How do you hold on to a helix whose greasy patches are interspersed with charges? This site on SarZ, a bacterial helix-turn-helix transcriptional regulator, posed that problem: methionines and a phenylalanine lay among lysines, glutamines and acidic side chains, with a second, mostly polar patch alongside.

The target sequence was: MSSKNKFSALFLENQICFPLYAASRLTIKIYEPFLDKLGITYTQYLVLLVLWQKNNLTVKEIGSILYLESNTLTPLLKRLEQKELLSRVRSEEDERKVFISLTRKGEAFKNIAVEIPQQIIESFSDDAFSMEEAMQFQKQLFMLIQILDKKLQLTANLK

The starting design, a 65-residue minibinder, was: QKLLSQSEQMKLYSKDADAPIKEYRELKEKGLEGSEEAKKVLRGFFQTPRDFMMKAAAQNLAANQ

Computed backbone of the complex, before any changes:
Amino acid sequence: MSSKNKFSALFLENQICFPLYAASRLTIKIYEPFLDKLGITYTQYLVLLVLWQKNNLTVKEIGSILYLESNTLTPLLKRLEQKELLSRVRSEEDERKVFISLTRKGEAFKNIAVEIPQQIIESFSDDAFSMEEAMQFQKQLFMLIQILDKKLQLTANLK
Amino acid sequence: QKLLSQSEQMKLYSKDADAPIKEYRELKEKGLEGSEEAKKVLRGFFQTPRDFMMKAAAQNLAANQ
């Protein structure tokens, strides 16, 4: 790479956030063998993780936790409902609110999924990426998410 | 308890996450990786972001109200 190239700021390797994009895509691929056996996608898995910790949430509440818009979530939730893992119940008080609750099948589904988080964590503790490094990396990612979320909130307040 | 600014919340999370990282490193240096003590440290670490995530989600919902 030449230091005299006036377009070097546009080179892919100079994009500080490209590794985040690539790591996200590769992470999803790492989960695929396990999730395919369960018949769910990565984003559907994230929705279940949320509901296993706190059930009976609105679509907006789930979206706020996962940084996803309601229009992205609605098709995913319909598919999870078709699989009988959750139910969607419209609020009688506000027809724009839809509450999401796990079914009995959805609650029991975590007994099948429980091994996935451990298998992923163990992959970070090989010779090239220690558990301590994985812990520090996760900490830094949560801090980055908060920095970016704060910037987006400031932009939204200007509108 | 009391409301913290986002900057204060980040500093608290960083401190809460740093402690178990240091504890795990010390156990590893003693050859105790895989011990019950090390497993307890890991369980504590993976719970540190829970409150952080839930507070952030609640603040985002309030800002959109």

The binder's first helix ran along the target from M131 to Q153. Its second helix followed the same stretch and also reached the target's K60 to I65. Every structure and effect on binding here came from a prediction model, so treat them as plausible estimates rather than measurements.

## Round 1: P49N

The first swap, P49N, replaced a proline in the binder's second helix that rested against the target's F142. The model's output was greatly improved binding to the target.

The asparagine kept that contact, and the binder's neighboring R50 gained a hydrogen bond to the target's Q53. Proline cannot donate a backbone hydrogen bond, so removing it may have let the helix settle better. The swap was carried forward.

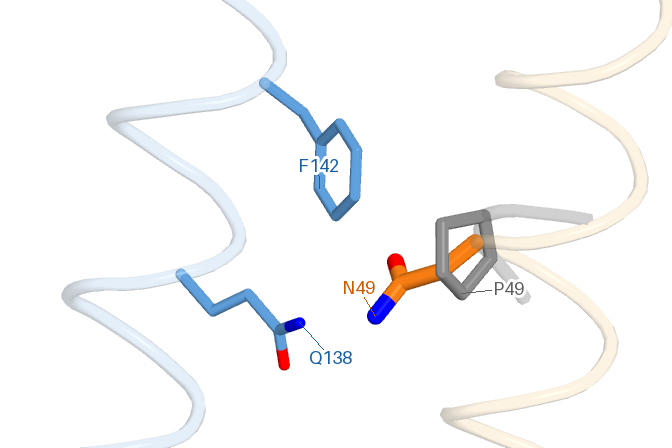
P49N is shown with the old side chain in gray, the new one in orange, and target residues Q138 and F142 in blue. Each close-up shows one of several predicted models, with close polar atoms joined by dashes; some don't hold up in repeat predictions, and the text doesn't count them.

## Round 2: S7D, N60R and N64Q

Next came S7D in the first helix, with N60R and N64Q in the second. Of the old residues, only N60 had a regular partner, hydrogen bonding to the target's Q153. The change was predicted to help binding.

D7 formed a salt bridge with the target's K150. R60 formed another with the target's D149, lay against its Y67 and hydrogen bonded to its S64 backbone. Q64 merely grazed the surface, and the binder's A57 lost its backbone hydrogen bond to the target's S64. The new charge pairs offered a likely explanation, though no swap was tested alone. All three were kept.

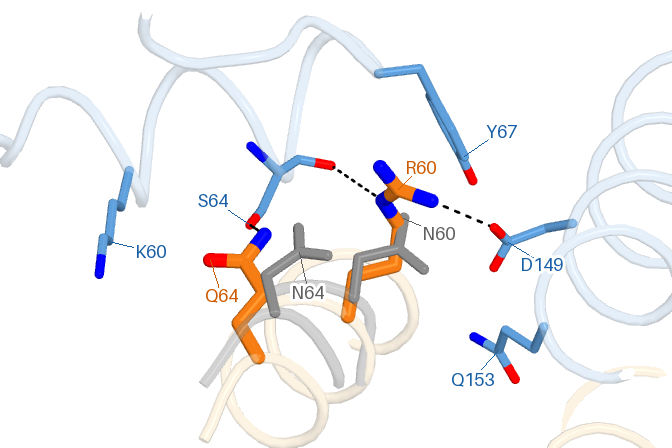
N60R and N64Q are shown with target residues K60, S64, Y67, D149 and Q153.

## Round 3: F45I and F46I

F45I and F46I replaced adjacent rings in the second helix. F45 had leaned on the target's M135, while F46 only brushed Q138. As far as binding the target went, the pair was predicted to be highly detrimental, and it was dropped.

I45 still reached M135, but I46 had no lasting partner. The binder's N49 gained a hydrogen bond to the target's Q138, while its I21 lost touch with Q136. Isoleucine, smaller and branched near the backbone, probably filled this space less well.

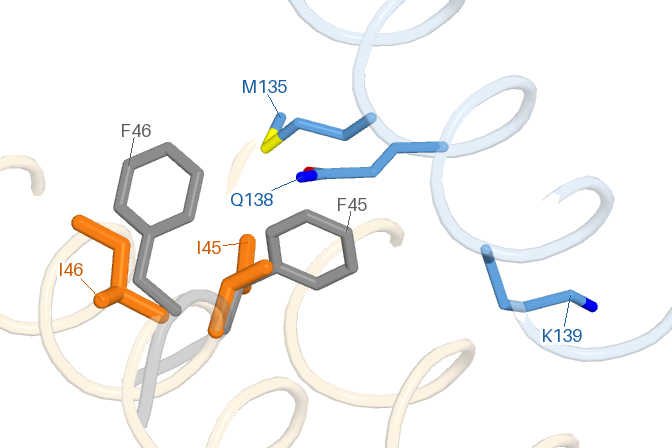
F45I and F46I appear beside target residues M135, Q138 and K139.

## Round 4: M53L

M53L changed a second-helix methionine that touched the target's F142. In terms of predicted binding, it was neither a clear gain nor a clear loss relative to the best design so far.

Leucine kept F142 and also reached the target's I65. Either hydrophobic side chain apparently served, and the methionine stayed.

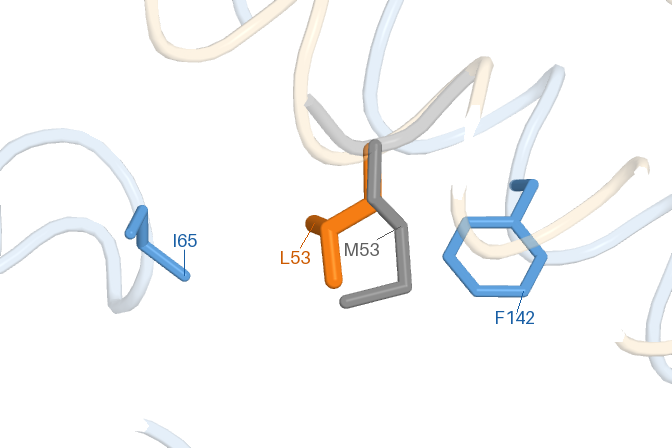
M53L is shown with target residues I65 and F142.

## Round 5: F45I

F45I now came alone, again replacing the ring against the target's M135. The model returned severely impaired binding, and the swap was discarded.

The M135 contact survived and the binder's N49 again bonded to Q138, but its I21 lost the target's Q136 and K139. So this swap could do damage without F46I. The ring may have supported the neighboring binder helix as well as touching the target.

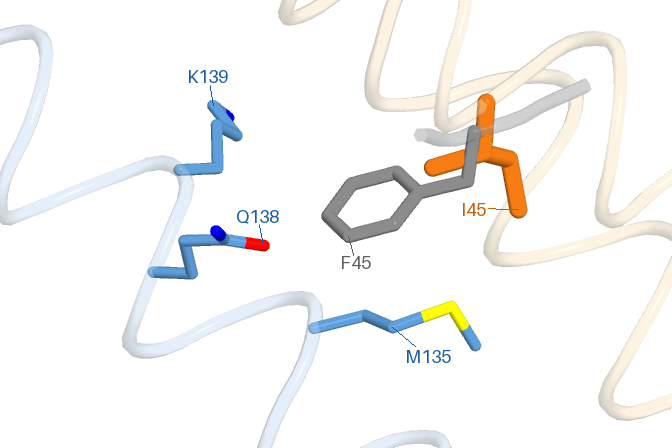
F45I is drawn with target residues M135, Q138 and K139.

## Round 6: I21H and F46S

I21H altered a first-helix residue nestled among the target's M135, Q136 and K139, while F46S removed the ring that skimmed Q138. The change was predicted to hurt binding and was not kept.

H21 held M135 and Q136 and hydrogen bonded to the target's E132 backbone, but missed K139. S46 found no partner. The binder also lost R25's salt bridge to E132 and L61's contact with the target's E61. Perhaps a hydrogen bond was poor compensation for hydrophobic packing and a charge pair, though either swap could have been responsible.

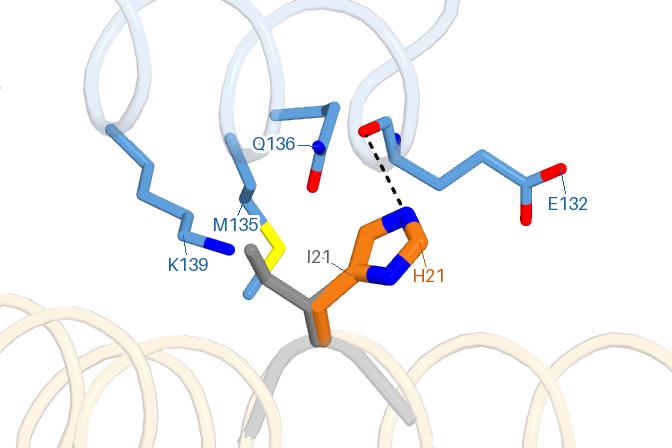
I21H appears with target residues E132, M135, Q136 and K139.

## Round 7: P20V, L42V and A57Y

This round combined P20V in the first helix with L42V and A57Y in the second. On the target, P20 had grazed M135, L42 had covered M131 and M135, and A57 had sat against S64 and I65. For binding the target, the set was computed to be detrimental, so none was retained.

V20 remained marginal, V42 lost M135, and Y57 added the target's E61. Despite gains elsewhere, including a salt bridge from the binder's K28 to E132, its R50 and M54 let go of the target's Q53 and I65. The bulky tyrosine may have wedged that region apart, or the shorter V42 may have left a gap.

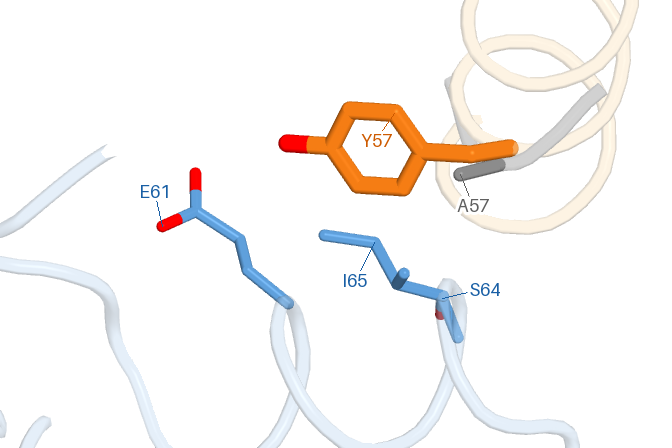
A57Y is shown with target residues E61, S64 and I65.

## Round 8: S14R, I21V and E33D

S14R and I21V lay in the first helix, and E33D in the loop. S14 had hydrogen bonded to the target's K139 and touched M143, I21 had spanned M135, Q136 and K139, and E33 had skimmed M131. In predicted binding, this was a long step backward from the best design so far, which stood.

R14 kept only M143, V21 kept only M135, and D33 made no consistent contact. Arginine beside the target's lysine could have been repulsive, and valine offered less surface to bury.

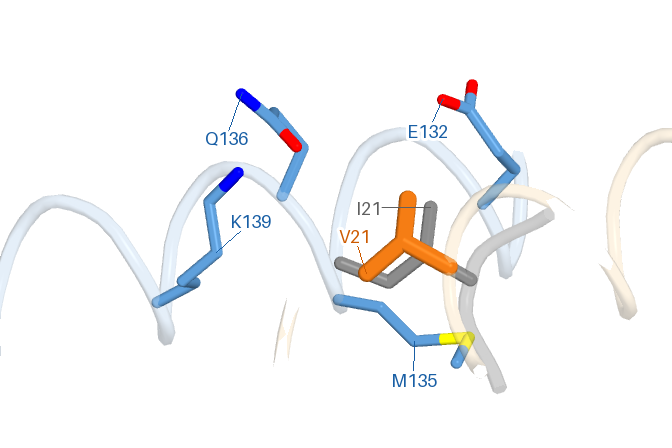
I21V is drawn with target residues E132, M135, Q136 and K139.

## Round 9: Y13F, F45I and N49T

Y13F trimmed a first-helix tyrosine lying across the target's K139, F142 and M143. With it came F45I, facing M135, and N49T, facing F142. The model indicated much weaker binding, and the set was rejected.

I45 and T49 kept those partners, but F13 lost M143. The binder's S14 lost its hydrogen bond to K139, and its I21 slipped off Q136 and K139. F45I had been costly enough alone that this said little about the other two swaps.

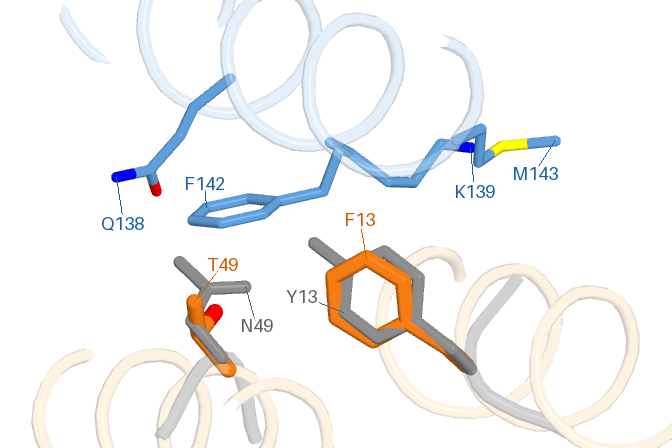
Y13F and N49T appear with target residues Q138, K139, F142 and M143.

## Round 10: F45Y

F45Y added a hydroxyl to the ring resting on the target's M135. The change was predicted to be roughly neutral for binding, so phenylalanine remained.

Tyrosine preserved the packing and hydrogen bonded to the target's Q138 and M135 backbone. The binder's K28 and N49 also gained polar contacts, while its L61 lost the target's E61. The ring seemed to be what mattered, and the new bonds may only have repaid the cost of stripping water from polar groups.

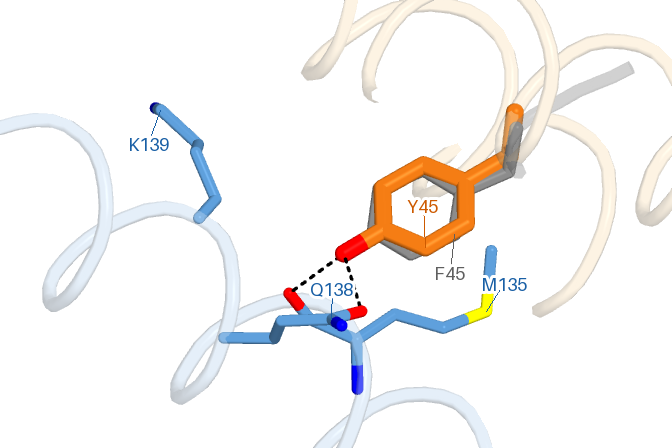
F45Y is shown with target residues M135, Q138 and K139.

## Round 11: K28T and F52R

K28T changed a first-helix lysine that hardly reached the target's S130, and F52R replaced a second-helix ring set against F142 and Q146. As far as modelled binding went, the pair was very detrimental and went no further.

Neither new residue held on to the target, although the binder's N49 gained its bond to Q138. Losing the aromatic cover over F142 seemed the likelier cause, but the swaps were not separated.

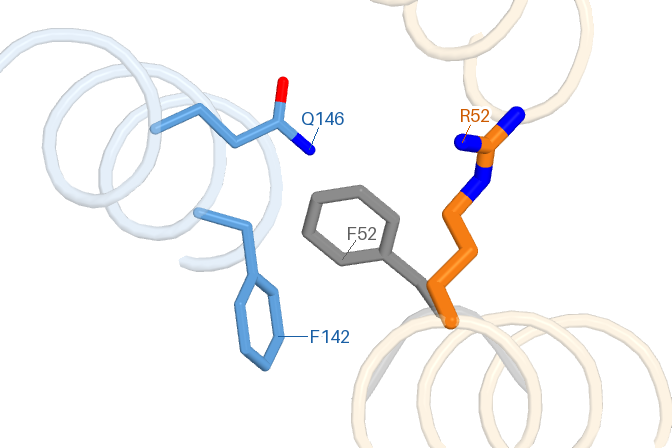
F52R is drawn with target residues F142 and Q146.

## Round 12: P20V and F45W

P20V and F45W approached the target's M135 from different helices, where the proline had made glancing contact and the phenylalanine had rested against it. In terms of predicted binding, this was an improvement over the best design so far, and both were carried forward.

V20 stayed peripheral, while W45 covered M135, reached K139 and hydrogen bonded to Q138. The binder's Q6 and Q9 picked up the target's Q146, and its N49 bonded to Q138, although I21 and L61 gave up the target's K139 and E61. Tryptophan's broad ring and NH donor plausibly suited this mixed surface. Removing a helical proline may also have helped, so neither swap could claim the credit.

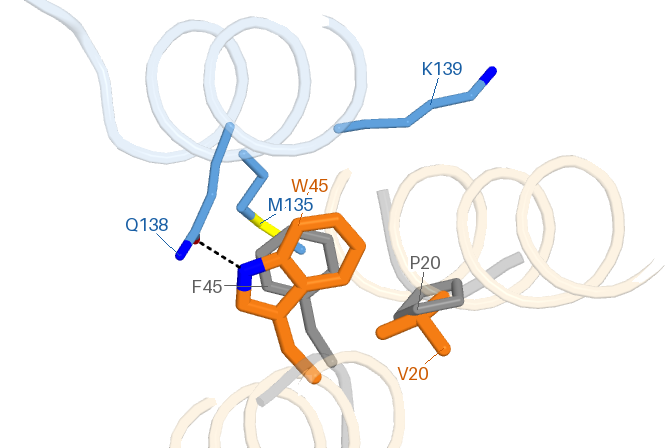
F45W and P20V appear with target residues M135, Q138 and K139.

## Round 13: Q6R

Q6R changed a glutamine early in the first helix, which by now touched the target's Q146 and K150 and hydrogen bonded to D149. The model's verdict was essentially unaltered binding, and glutamine stayed.

Arginine made a salt bridge with D149 and added Q153, but the binder's Q59 lost its hydrogen bond to that same Q153. The gains and the loss may have cancelled.

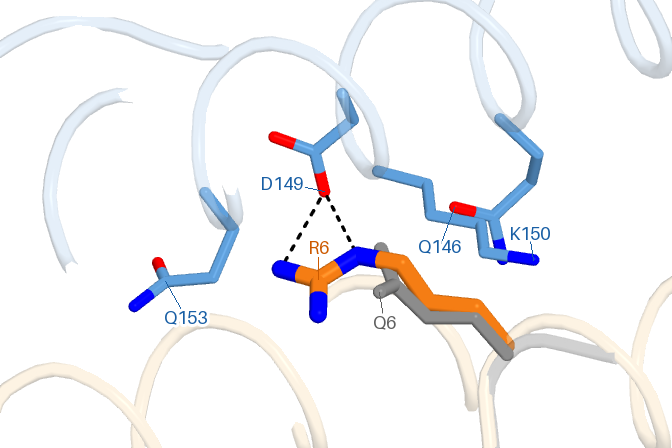
Q6R is shown with target residues Q146, D149, K150 and Q153.

## Round 14: Y13R, Q59T and L61R

Y13R removed the ring over the target's K139, F142 and M143. Late in the second helix, Q59T replaced a hydrogen-bond partner of the target's Q153, and L61R a leucine against its K60. The change was predicted to hurt binding badly and was set aside.

R61 spread across the target's K60, E61 and S64, but T59 lost contact and R13 only brushed K139 and F142. The binder's Q6, M10 and S14 shed contacts too, suggesting that the first helix sat less snugly without its tyrosine.

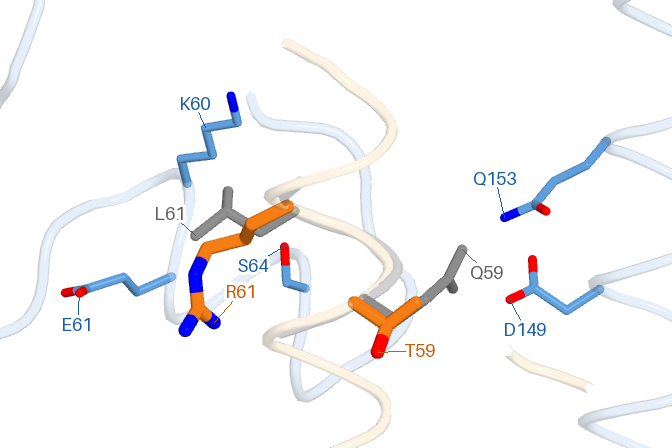
L61R and Q59T are drawn with target residues K60, E61, S64, D149 and Q153.

## Round 15: D7N, Y13R and M54I

Y13R returned, this time with D7N and M54I. On the target, Y13 had covered the patch around F142, D7 had paired with K150, and M54, in the second helix, had touched I65. Where binding was concerned, the trio was computed to be strongly detrimental, and it was abandoned.

N7 and I54 lost their partners, R13 scarcely reached F142, and the binder's Q6 and S14 again lost contacts. That recurrence pointed toward Y13R, although the missing salt bridge and methionine could have contributed.

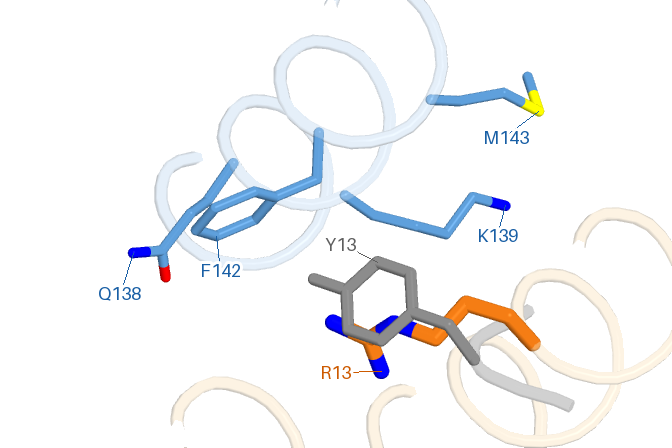
Y13R appears with target residues Q138, K139, F142 and M143.

## Round 16: R50Y and Q64Y

R50Y and Q64Y put two tyrosines on the second helix. R50 had hydrogen bonded to the target's Q53, and Q64 had skirted its K60 and S64. Predicted binding was about level with the best design so far, which was retained.

Y50 lay against the target's Q53 without the hydrogen bond, and Y64 met Q153. These outlying positions were probably tolerant, unless the two effects offset each other.

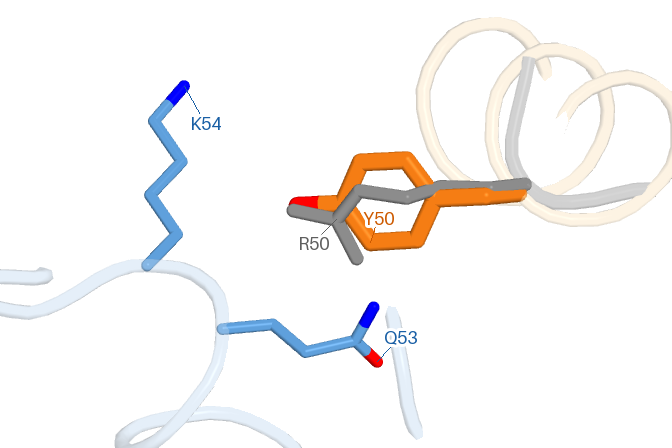
R50Y is shown with target residues Q53 and K54.

## Round 17: R25Y, A56N and Q59H

R25Y replaced the first-helix arginine salt-bridged to the target's E132. In the second helix, A56N changed a residue lightly touching the target's Y67 and Q146, and Q59H one bonded to Q153. The model reported impaired binding, and the swaps were left behind.

Y25 touched E132 without a charge, and the binder's K28 took over the salt bridge. N56 bonded to Q146, but the binder's Q9 lost its own bond there, Q6 lost D149 and K150, and H59 had no stable partner. The rearranged polar network seemingly gave back less than it cost.

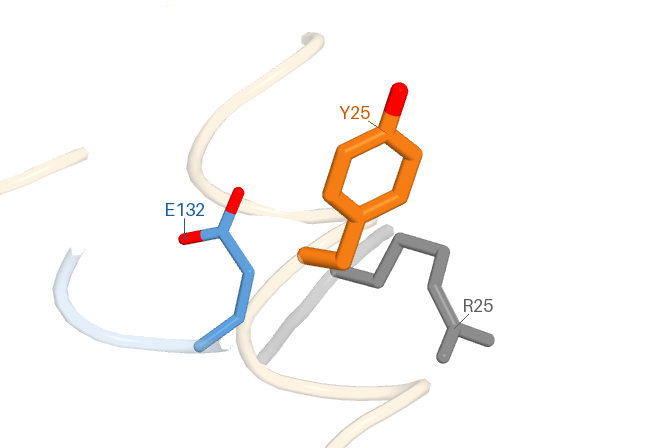
R25Y is drawn with target residue E132.

## Round 18: Y13L and W45L

Y13L and W45L exchanged two rings for leucine. Y13 had contacted the target's K139, F142 and M143, and W45 its M135, Q138 and K139. The change was predicted to hurt binding severely and was not adopted.

L13 reached only F142 and L45 only M135, while the binder's L42 lost M131 and its Q59 lost Q153. Being hydrophobic was apparently not enough without the breadth of a ring, at one position or both.

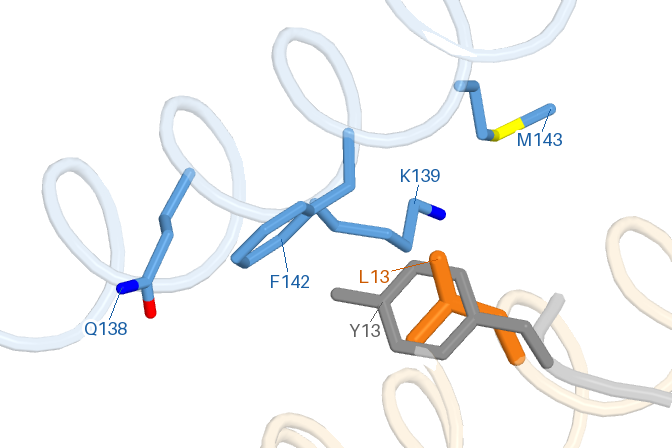
Y13L appears with target residues Q138, K139, F142 and M143.

## What this target wanted

The best design overall came from round 12 and carried S7D, P20V, F45W, P49N, N60R and N64Q. Its predicted binding was far better than that of the starting design.

Its sequence was: QKLLSQDEQMKLYSKDADAVIKEYRELKEKGLEGSEEAKKVLRGWFQTNRDFMMKAAAQRLAAQQ

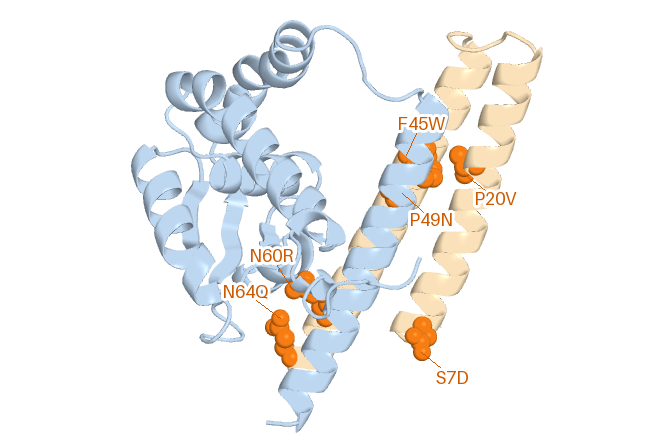
The final complex is shown with the target in pale blue, the binder in pale orange, and side chains that differ from the start as orange spheres.

The predictions favored broad aromatic side chains along the target's M135, K139, F142 and M143, supplied by binder positions 13, 45 and 52. The cleanest evidence was at 45, where phenylalanine and tyrosine were comparable and isoleucine was far poorer, while tryptophan belonged to an improving pair. The binder's M10, I21, Y24 and L42 extended this hydrophobic strip, and position 53 accepted methionine or leucine.

Around that strip, the favored design matched charges, pairing binder D7, D18, R25 and R60 with target K150, K139, E132 and D149, respectively. Asparagine in place of the helical proline at binder position 49 gave the only predicted gain traceable to a single swap.

The predictions disfavored designs with arginine at binder positions 13, 14 or 52, histidine at 21, smaller side chains in the hydrophobic strip, or tyrosine at 57, although most of those swaps came in combinations. Extra contacts alone often changed little, and the preferred designs added their polar partners while keeping the aromatic core intact.